# Problems on an Antibody and a HIT Domain-Containing Protein

The target is a HIT domain-containing protein from Mesangiospermae; the sequence shown may be only one domain of it.

Target: MASRYISRLARVSSHLSPNPLMASEKEAALAAAPPSDSPTIFDKIIKKEIPSAVVFEDDKVLAFRDISPQAPTHILIIPKVKDGLSGLSKAEERHCEILGRLLYTAKLVAKQEGLEDGFRIVINDGPSGCQSVYHLHIHLLGGRQMNWPPG

Starting binder, an antibody Fv with heavy chain HC and light chain LC, each numbered sequentially along the chain shown: VH: EVQLVESGAEVKKPGSSVKVSCMASGGTLSNSVISWVRQAPGQGLEWMGGINSNSGIANYAQKFQGRVTITADASTSTVYMELSSLRSEDTAVYYCARAGIGEPHYYFLHGFDVWGQGTTVTVSS VL: QSALTQPASLSGSPGQSITISCSGSSSDDEVGFFRSWYQQHPGKAPKLIIYDNSKRASGVSDRLSGSKSGTTASLTISGLQAEDEADYYCSSLLLNGRWVFGGGTKLTVL

The two are predicted to dock like this:
């Protein structure tokens, strides 16, 4: 599945809609609409099988830099145990504690990164939200003026 | 399918600058990192730097830091590479090449899947 | 800064299999985890053949395969044909978003 999914991303990049790469990302998200418990690349990052630039880690949460940042500060914040959290829409009341810890970690990391003038967090959910990795993650973006409206 | 079309060959004198363009055809540069890779005659490939077309953030190989500037113009789907203080050893073919950006990038294809045709830059007195 | 080491040249006969190595001099933190391979015929731009260590690019023959063990990536070409005669480059994406290329391997098919 992952190999076919990546293959389809490469092919769709030539699509001539208003933004071919945006169409490619949406189609990749739709094609990747996943089994909720399937391993993702984040499992390899958590296990240290793929190196990452870690900026914060405790027993529940991992935060690391994106390799191709969309802002001067672009950090991914994830729960280390997926616990069915393939996306925000899969959260249940029992997840409120980890969701709170993820948001709190975003605040701590923003301070560590010197984002005193503000920052944005983004959680993409599902195909229409352009989610590509079905393991809940927060994007922390900062170090520039963020545009309004988003998106 | 997106294609990368580069500007024409250049002949330059030592000490001058060259600016090579790379335009997306059949698509846009959105969600792409556009890199510049050069190849001197009979030599291997050498990565010079690249730009994230979404953020405008550029990154450079240490060897070229201070001599190379990479910029993007989203309205024309064009990336530019300017190399200053040219020397004879800068004689090379200059390729632009694309890698896609995913959300997050750890997910997406990690390789240059589209290449320009190459621009020959000759530096001679 | 980390380097990727490839043999300068290799040769093989039609129908044989060959393997081109791409060795990182240190850990994946310094040489990068994701390896890609490019084929370049004389006078042509490079062409992506393998990405993400082992995945074939679109339209690439299944005679070409990639693998990675530790910091060493390998490109294997089975059933060598005359068209496989080319220069081959490996590349790595570093954690800081920079790229590095190996020195290249000239493959001759005798």
């Amino acid at each position: 599945m992952a190999s076919r999914y990546i293959s389809r991303l490469a092919r769709v990049s030539s699509h001539l809609s208003p933004n071919p790469l945006m169409a490619s990302e949406k189609e990749a998200a739709l094609a990747a609409a996943p089994p909720s418990d399937s391993p993702t690349i984040f499992d390899k990052i958590i296990k240290k099988e793929i190196p990452s630039a870690v900026v914060f880690e405790d027993d529940k949460v991992l935060a690391f830099r994106d390799i191709s940042p969309q802002a001067p500060t672009h950090i991914l914040i994830i729960p280390k145990v997926k616990d069915g959290l393939s996306g925000l829409s899969k959260a249940e009341e029992r997840h409120c504690e980890i969701l709170g810890r993820l948001l709190y970690t975003a605040k701590l990391v923003a301070k560590q990164e010197g984002l005193e003038d503000g920052f944005r967090i983004v959680i993409n959910d599902g195909p229409s939200g352009c989610q590509s990795v079905y393991h809940l993650h927060i994007h922390l973006l900062g170090g520039r003026q963020m545009n309004w409206p988003p998106g | 399918e997106v294609q990368l079309v580069e500007s024409g060959a250049e002949v330059k004198k030592p000490g001058s600058s060259v600016k090579v363009s790379c335009m997306a055809s059949g698509g846009t540069l959105s969600n792409s990192v556009i890199s510049w890779v050069r190849q001197a005659p009979g030599q291997g490939l050498e990565w010079m730097g690249g730009i994230n077309s979404n953020s405008g953030i550029a990154n450079y190989a240490q060897k070229f830091q201070g001599r190379v500037t990479i910029t993007a113009d989203a309205s024309t789907s064009t990336v530019y590479m300017e190399l200053s203080s040219l020397r004879s050893e800068d004689t090379a073919v200059y390729y632009c090449a694309r890698a896609g950006i995913g959300e997050p990038h750890y997910y997406f294809l990690h390789g240059f899947d589209v290449w320009g045709q190459g621009t020959t830059v000759t530096v001679s007195s | 800064q980390s380097a990727l080491t490839q043999p300068a040249s290799l040769s093989g006969s039609p129908g044989q299999s060959i393997t081109i190595s791409c060795s990182g001099s240190s850990s994946d933190d310094e040489v990068g985890f994701f390896r890609s391979w490019y084929q370049q015929h004389p006078g042509k731009a490079p062409k992506l053949i393998i990405y993400d260590n082992s995945k074939r690019a679109s339209g690439v023959s299944d005679r070409l395969s990639g693998s990675k063990s530790g910091t060493t990536a390998s490109l294997t070409i089975s059933g060598l044909q005359a068209e496989d005669e080319a220069d081959y480059y490996c590349s790595s994406l570093l954690l800081n978003g920079r790229w590095v290329f190996g020195g290249g391997t000239k493959l001759t098919v005798l």

All structures here are computed, and the effect of each mutation is inferred from how a structure prediction model rates the interface, not measured.

## 1. HC His105

**Problem.** Should I expect serine in place of His105, in CDR-H3 of HC, to boost binding?

**Solution.** Yes, a large boost is predicted, and the mutant becomes the template. His105 makes a backbone hydrogen bond to the target's Asp66 and packs on its Ile67 and Ser68. Ser105 keeps the backbone bond, and its side chain adds hydrogen bonds to Asp66 and to the backbone of Ile67 and Ser68. The pose also shifts. A small side chain probably suits this polar spot better than a bulky ring.

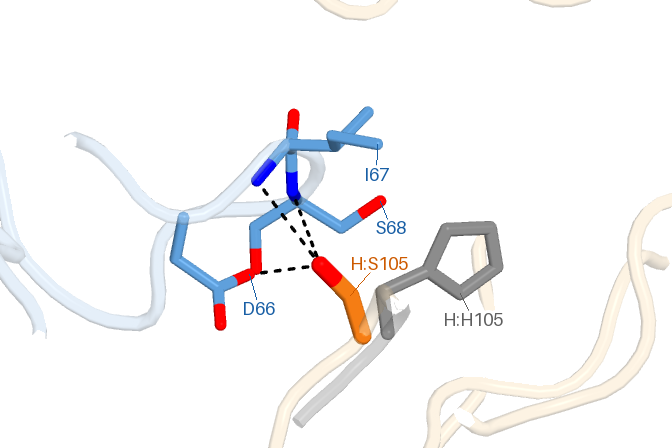
HC His105 (gray) and its serine replacement (orange) beside the target's Asp66, Ile67 and Ser68 (blue). Each close-up shows one of several predicted models, with close polar atoms joined by dashes; the description keeps to bonds found in a majority of the models.

## 2. HC Tyr106 and LC Leu93

**Problem.** Would phenylalanine in place of HC Tyr106 (CDR-H3), together with methionine in place of LC Leu93 (CDR-L3), likely compromise the hold of the binder on the target?

**Solution.** Yes, a large loss of affinity is predicted, so the template stays. Phe106 still packs on the target's Ile45, Phe64 and Ile67, and now Ile41, but it loses Leu76 and the tyrosine's hydrogen bond to the backbone of Arg65. Met93 rests on Ile67 just as Leu93 does. The missing hydroxyl may matter, though the pair doesn't isolate it.

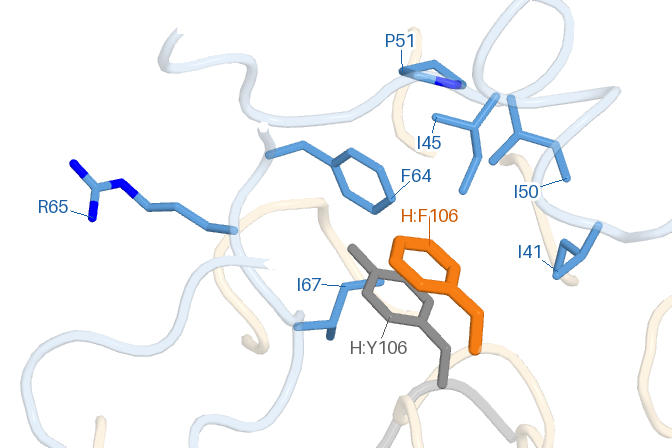
HC Tyr106 and its phenylalanine replacement, with the target's Ile41, Ile45, Phe64, Arg65 and Ile67.

## 3. LC Phe33

**Problem.** Would the mutant with isoleucine in place of LC Phe33, in CDR-L1, bind the target weaker than the template, or stronger?

**Solution.** Weaker, most likely, so the template is unchanged. Phe33 packs on the target's Ile50 and Pro51. Ile33 keeps Ile50 and reaches Ile67 but gives up Pro51. As the pose shifts, HC Asn31 leaves the target's Glu25 and HC Tyr107 leaves its Ala32. The position probably favors the broad aromatic ring over a smaller aliphatic chain.

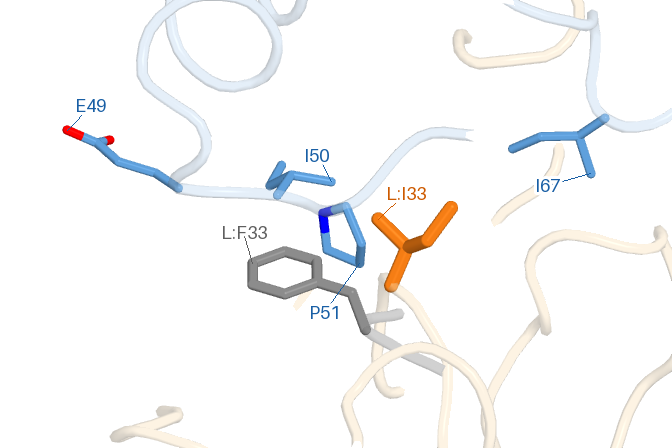
LC Phe33 and its isoleucine replacement, with the target's Glu49, Ile50, Pro51 and Ile67.

## 4. HC Gly100 and HC Tyr107

**Problem.** Is the mutant with glutamate in place of HC Gly100 and histidine in place of HC Tyr107, both in CDR-H3, better, worse, or the same as the template for binding the target?

**Solution.** Better, by prediction, and both mutations join the template. Gly100 has no steady contact; Glu100 packs on the target's Lys26 and makes a backbone hydrogen bond to it. Tyr107 packs on the target's Ala32, Ser132 and Val133. His107 drops Ala32 but gains hydrogen bonds to the side chain and backbone of Ser132. A polar ring plausibly suits that serine, but the two mutations' shares can't be separated.

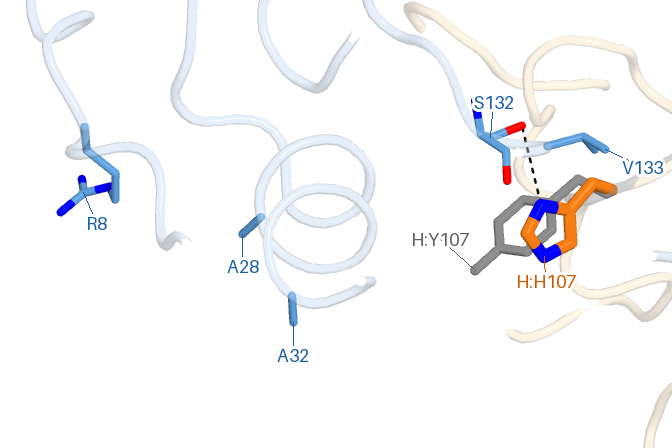
HC Tyr107 and its histidine replacement, with the target's Ala28, Ala32, Ser132 and Val133.

## 5. HC Val33 and HC Ser105

**Problem.** Classify the effect on binding of serine in place of HC Val33 (CDR-H1) with arginine in place of HC Ser105 (CDR-H3): increased, decreased, or unchanged.

**Solution.** Decreased, by a large predicted margin; the template stands. Val33 only grazes the target's Ser68, and Ser33 has no steady contact. Arg105 still packs on Ile67 and Ser68 but loses every hydrogen bond Ser105 makes, including the backbone one to Asp66. HC Asn52 also loses its bond to Ser68. Arginine is probably too large here, even with an acidic residue nearby.

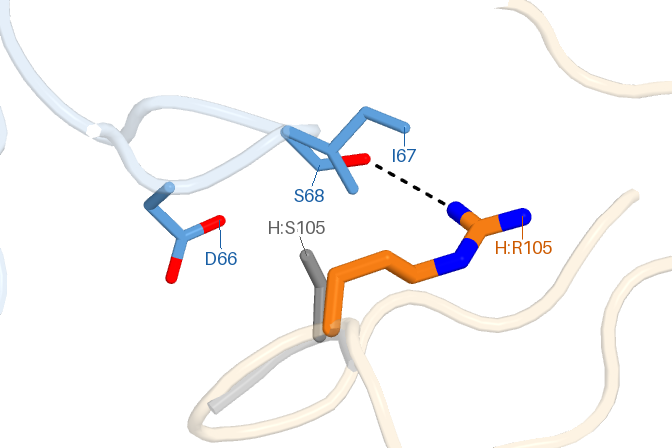
HC Ser105 and its arginine replacement, with the target's Asp66, Ile67 and Ser68.

## 6. HC Asn54 and HC Ser105

**Problem.** What's the likely effect of leucine in place of HC Asn54 (CDR-H2) together with histidine in place of HC Ser105?

**Solution.** Likely a large loss in binding, so neither mutation is kept. Residue 54 sits at the edge of the target's Gln70 either way. His105 keeps the backbone bond to Asp66 but not the serine side chain's hydrogen bonds. HC Asn52 loses its bonds to Ser68, and HC Ser55 its bond to the backbone of Pro69. The histidine's bulk is a likely contributor, in line with the first problem.

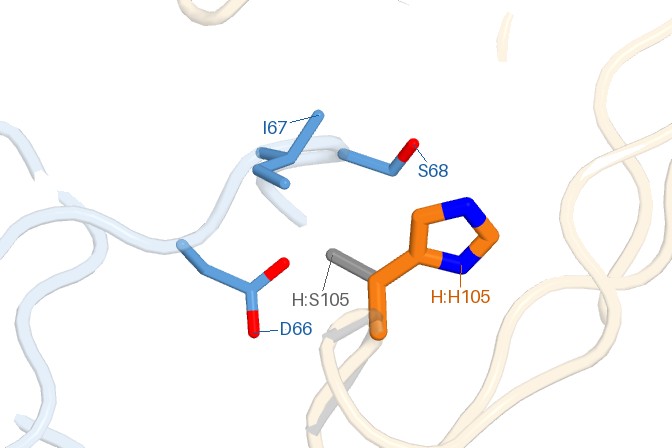
HC Ser105 and its histidine replacement, with the target's Asp66, Ile67 and Ser68.

## 7. HC Ser105 and LC Phe34

**Problem.** Should I expect methionine in place of HC Ser105, with tyrosine in place of LC Phe34 (CDR-L1), to boost binding?

**Solution.** No, expect a steep decline; the template holds. Met105 keeps the backbone bond to Asp66 and packs on Ile67 and Ser68, but it can't replace the serine's side-chain hydrogen bonds. Tyr34 keeps the target's Ile41 and loses Ile50. New hydrogen bonds from HC Asn54 to Gln70 and from HC Tyr106 to the backbone of Arg65 don't offset this. A long, greasy side chain probably fits poorly at 105, though Tyr34 may share the blame.

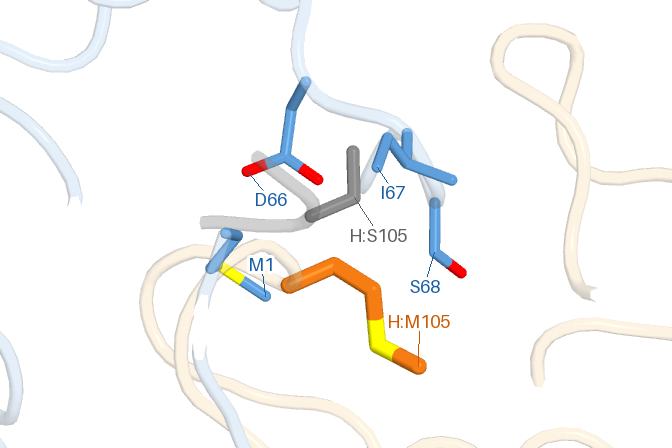
HC Ser105 and its methionine replacement, with the target's Asp66, Ile67 and Ser68.

## 8. HC Gly102 and HC Tyr106

**Problem.** Would alanine in place of both HC Gly102 and HC Tyr106, in CDR-H3, likely compromise the hold of the binder on the target?

**Solution.** Yes, severely, according to the prediction, and the template remains. Residue 102 only brushes the target's Ser132 before and after. Tyr106 packs on Ile41, Ile45, Phe64, Ile67 and Leu76; Ala106 touches only Phe42. HC His107 also loses its hydrogen bonds to Ser132. Removing the large ring from this greasy patch is the likeliest cause.

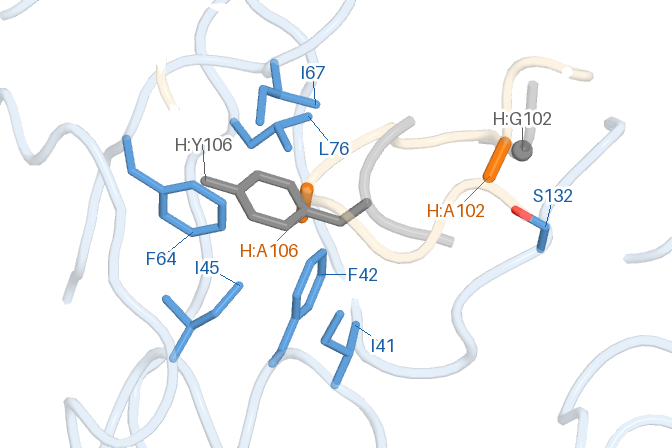
HC Gly102 and Tyr106 with their alanine replacements, and the target's Ile41, Phe42, Ile45, Phe64, Ile67, Leu76 and Ser132.

## 9. HC Glu103, Tyr106, His107 and LC Glu30

**Problem.** Would the mutant with arginine in place of HC Glu103, isoleucine in place of HC Tyr106, arginine in place of HC His107 and arginine in place of LC Glu30 bind weaker than the template, or stronger?

**Solution.** Far weaker, most likely; the template is kept. The model can't place this mutant reliably, so its new contacts can't be read. In the template, Glu103 hydrogen-bonds to the target's Asn124, His137, His139 and Ser132, Tyr106 fills the greasy patch, and His107 bonds to Ser132. LC Glu30 has no steady contact. Reversing the charge at 103 is a plausible cause among several.

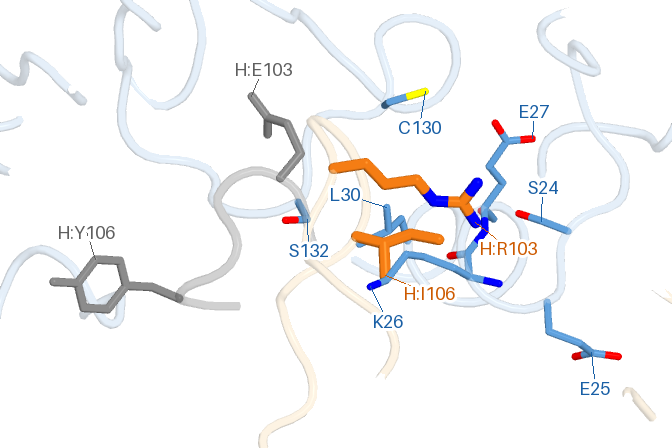
HC Glu103 and Tyr106 with their arginine and isoleucine replacements, the mutant laid onto the template's pose, near the target's Cys130 and Ser132.

## 10. HC Ser55, Pro104, Ser105 and LC Leu93

**Problem.** Is the mutant with asparagine in place of HC Ser55, phenylalanine in place of HC Pro104, glutamate in place of HC Ser105 and phenylalanine in place of LC Leu93 better, worse, or the same as the template?

**Solution.** Much worse, by prediction, and nothing is carried forward. Again no reliable placement emerges. What is at stake is clear from the template: Ser55 bonds to the backbone of the target's Pro69 and packs on Gln70, Pro104 packs on Phe42, Leu76, Val133 and His137, and Leu93 packs on Ile67. Glu105 would bring a negative charge near Asp66, a possible but unisolated cause.

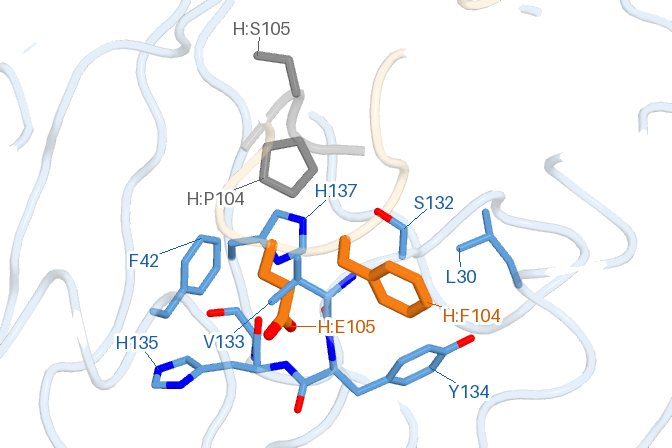
HC Pro104 and Ser105 with their phenylalanine and glutamate replacements, the mutant laid onto the template's pose, near the target's Phe42, Val133 and His137.

## 11. HC Ser53

**Problem.** Classify the effect on binding of glycine in place of HC Ser53, in CDR-H2: increased, decreased, or unchanged.

**Solution.** Essentially unchanged, by prediction, and the template stays as it is. Neither residue has a steady contact with the target. The pose shifts: HC Asn54 gains a hydrogen bond to Gln70, while HC His107 loses one to Ser132 and HC Ile57 leaves Pro69. Such gains and losses may simply cancel.

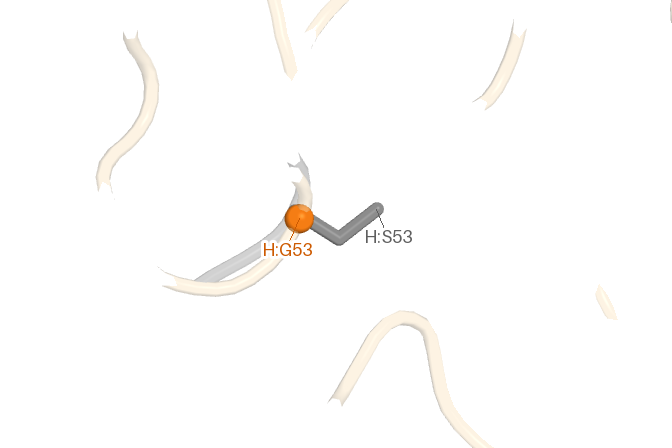
HC Ser53 and its glycine replacement, the old binder laid onto the new pose, with no target residue close enough to draw.

## 12. HC Asn31 and HC Gly102

**Problem.** What's the likely effect of glycine in place of HC Asn31 (CDR-H1) with glutamine in place of HC Gly102 (CDR-H3)?

**Solution.** Likely a loss in binding, so the template is retained. Gly31 merely grazes the target's Glu25, and residue 102 still only brushes Ser132. Elsewhere, HC Glu100 gains a hydrogen bond to Ser24 and LC Asp29 packs on Pro51, while HC His107 loses its bond to the Ser132 side chain. These contacts don't clearly explain the result.

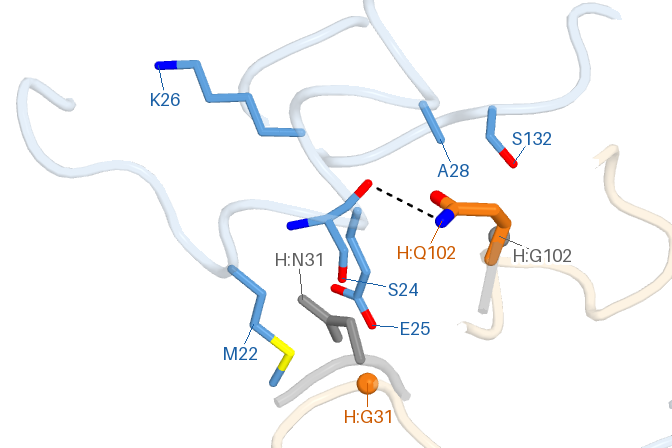
HC Asn31 and Gly102 with their glycine and glutamine replacements, near the target's Ser24, Glu25, Lys26 and Ser132.

## 13. HC Asn31, Val33 and LC Phe33, Gly97

**Problem.** Should I expect isoleucine in place of both HC Asn31 and HC Val33, glutamate in place of LC Phe33 and phenylalanine in place of LC Gly97 (CDR-L3) to boost binding?

**Solution.** No, expect a large decline; the template survives. The two isoleucines add no steady contact. Glu33 trades Ile50 and Pro51 for a salt bridge with the target's Lys44, and Phe97 newly packs on Ile67 and Ser68. HC Asn52 loses hydrogen bonds to the backbone of Ser68 and Pro69. Putting a charge where an aromatic ring met greasy residues probably hurts, though four mutations are mixed here.

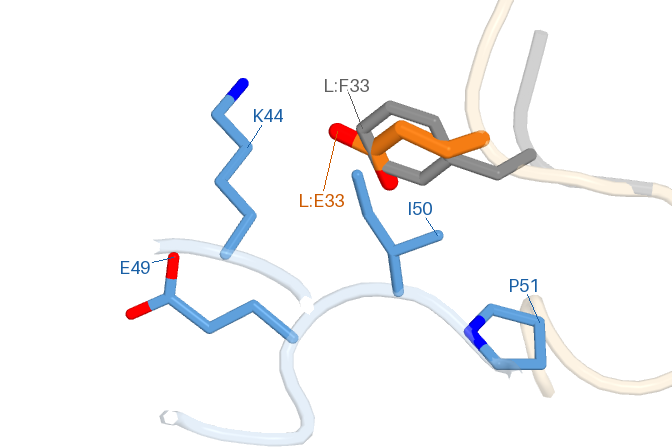
LC Phe33 and its glutamate replacement, with the target's Lys44, Glu49, Ile50 and Pro51.

## 14. HC Ala58, Ser105, Phe108 and LC Leu95

**Problem.** Would proline in place of HC Ala58 (CDR-H2), glycine in place of both HC Ser105 and HC Phe108 (CDR-H3), and valine in place of LC Leu95 (CDR-L3) likely compromise the hold of the binder on the target?

**Solution.** Unlikely; the hold is predicted to tighten, and all four mutations enter the template. Gly105 keeps only the backbone bond to Asp66. Val95 holds the target's Pro51 and Ser52 and adds Ala53. Residues 58 and 108 have no steady contact afterward. HC Asn52 and Asn54 now hydrogen-bond to Gln70, and HC Tyr106 reaches Ile50, while Asn52 loses Ser68. Glycine at 105 again fits a preference for small residues, but no single mutation earns the credit.

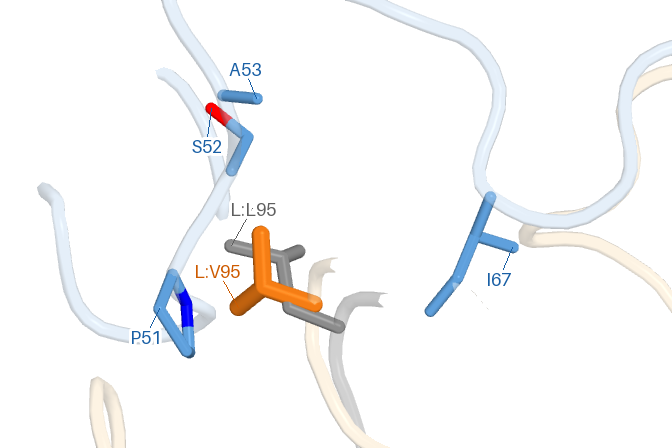
LC Leu95 and its valine replacement, with the target's Pro51, Ser52, Ala53 and Ile67.

## 15. HC Asn54

**Problem.** Would the mutant with threonine in place of HC Asn54, in CDR-H2, bind the target weaker than the template, or stronger?

**Solution.** Probably neither; the two are predicted to be roughly equal, and the template stays. Asn54 hydrogen-bonds to the target's Gln70, and Thr54 has no steady contact. That bond probably adds little to the predicted binding.

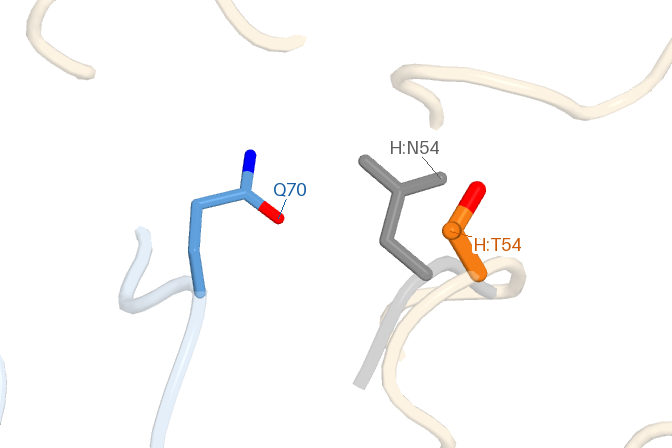
HC Asn54 and its threonine replacement, with the target's Gln70.

## 16. HC Ser55 and HC Gly108

**Problem.** Is the mutant with leucine in place of HC Ser55 (CDR-H2) and asparagine in place of HC Gly108 (CDR-H3) better, worse, or the same as the template?

**Solution.** Much worse, by prediction, so the template is not replaced. Ser55 packs on the target's Gln70; Leu55 packs on Pro69, Ala71 and Pro72 instead. Residue 108 touches nothing steadily either way. HC Tyr106 loses Ile50, and LC Val95 loses Ser52. A bulky leucine probably disturbs the fit of its neighbors, despite its own added contacts.

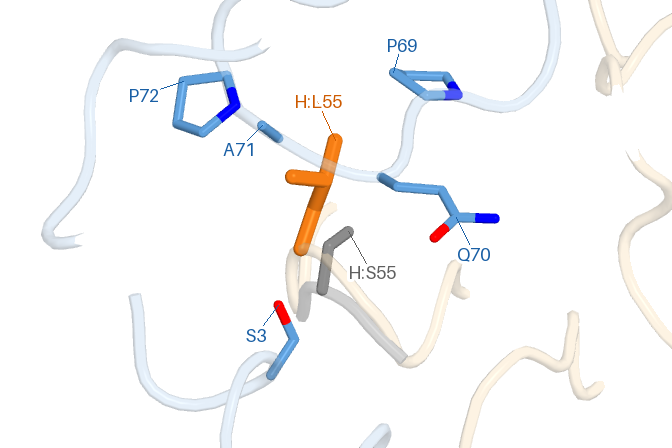
HC Ser55 and its leucine replacement, with the target's Pro69, Gln70, Ala71 and Pro72.

## The best design

The best design overall is the mutant from problem 14, predicted to bind far better than the starting binder. It carries HC Pro58, Glu100, Gly105, His107 and Gly108, and LC Val95.

Final binder: VH: EVQLVESGAEVKKPGSSVKVSCMASGGTLSNSVISWVRQAPGQGLEWMGGINSNSGIPNYAQKFQGRVTITADASTSTVYMELSSLRSEDTAVYYCARAEIGEPGYHGLHGFDVWGQGTTVTVSS VL: QSALTQPASLSGSPGQSITISCSGSSSDDEVGFFRSWYQQHPGKAPKLIIYDNSKRASGVSDRLSGSKSGTTASLTISGLQAEDEADYYCSSLLVNGRWVFGGGTKLTVL

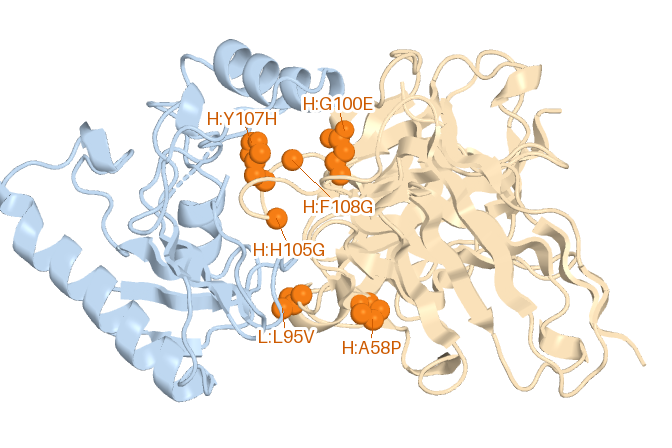
The whole final complex, target pale blue and binder pale orange, with side chains that differ from the start as orange spheres.

## What this target wants from a binder

The predictions favor a CDR-H3 that carries most of the interface. HC position 106 wants a tyrosine against the target's Ile45, Phe64, Ile67 and Leu76: every replacement tried there falls far behind, though always alongside other mutations. HC position 105 wants a small residue beside Asp66. Serine clearly beats histidine when tested alone, glycine appears in the best design, and the larger residues all sit in losing mutants.

Keep HC Glu103 near the target's Asn124, His137 and His139, and HC Pro104 on its greasy neighbors; both look important, but neither is tested alone. Histidine at HC 107 suits Ser132, with the same caution.

In CDR-H2, keep Ser55 small, while positions 53 and 54 tolerate the single changes tried. On LC, position 33 favors phenylalanine over isoleucine against Ile50, and a charge there looks unwise. Valine at LC 95 is compatible with the patch from Pro51 to Ala53. Above all, avoid bulk near Asp66, and don't assume that more contacts mean a tighter predicted hold.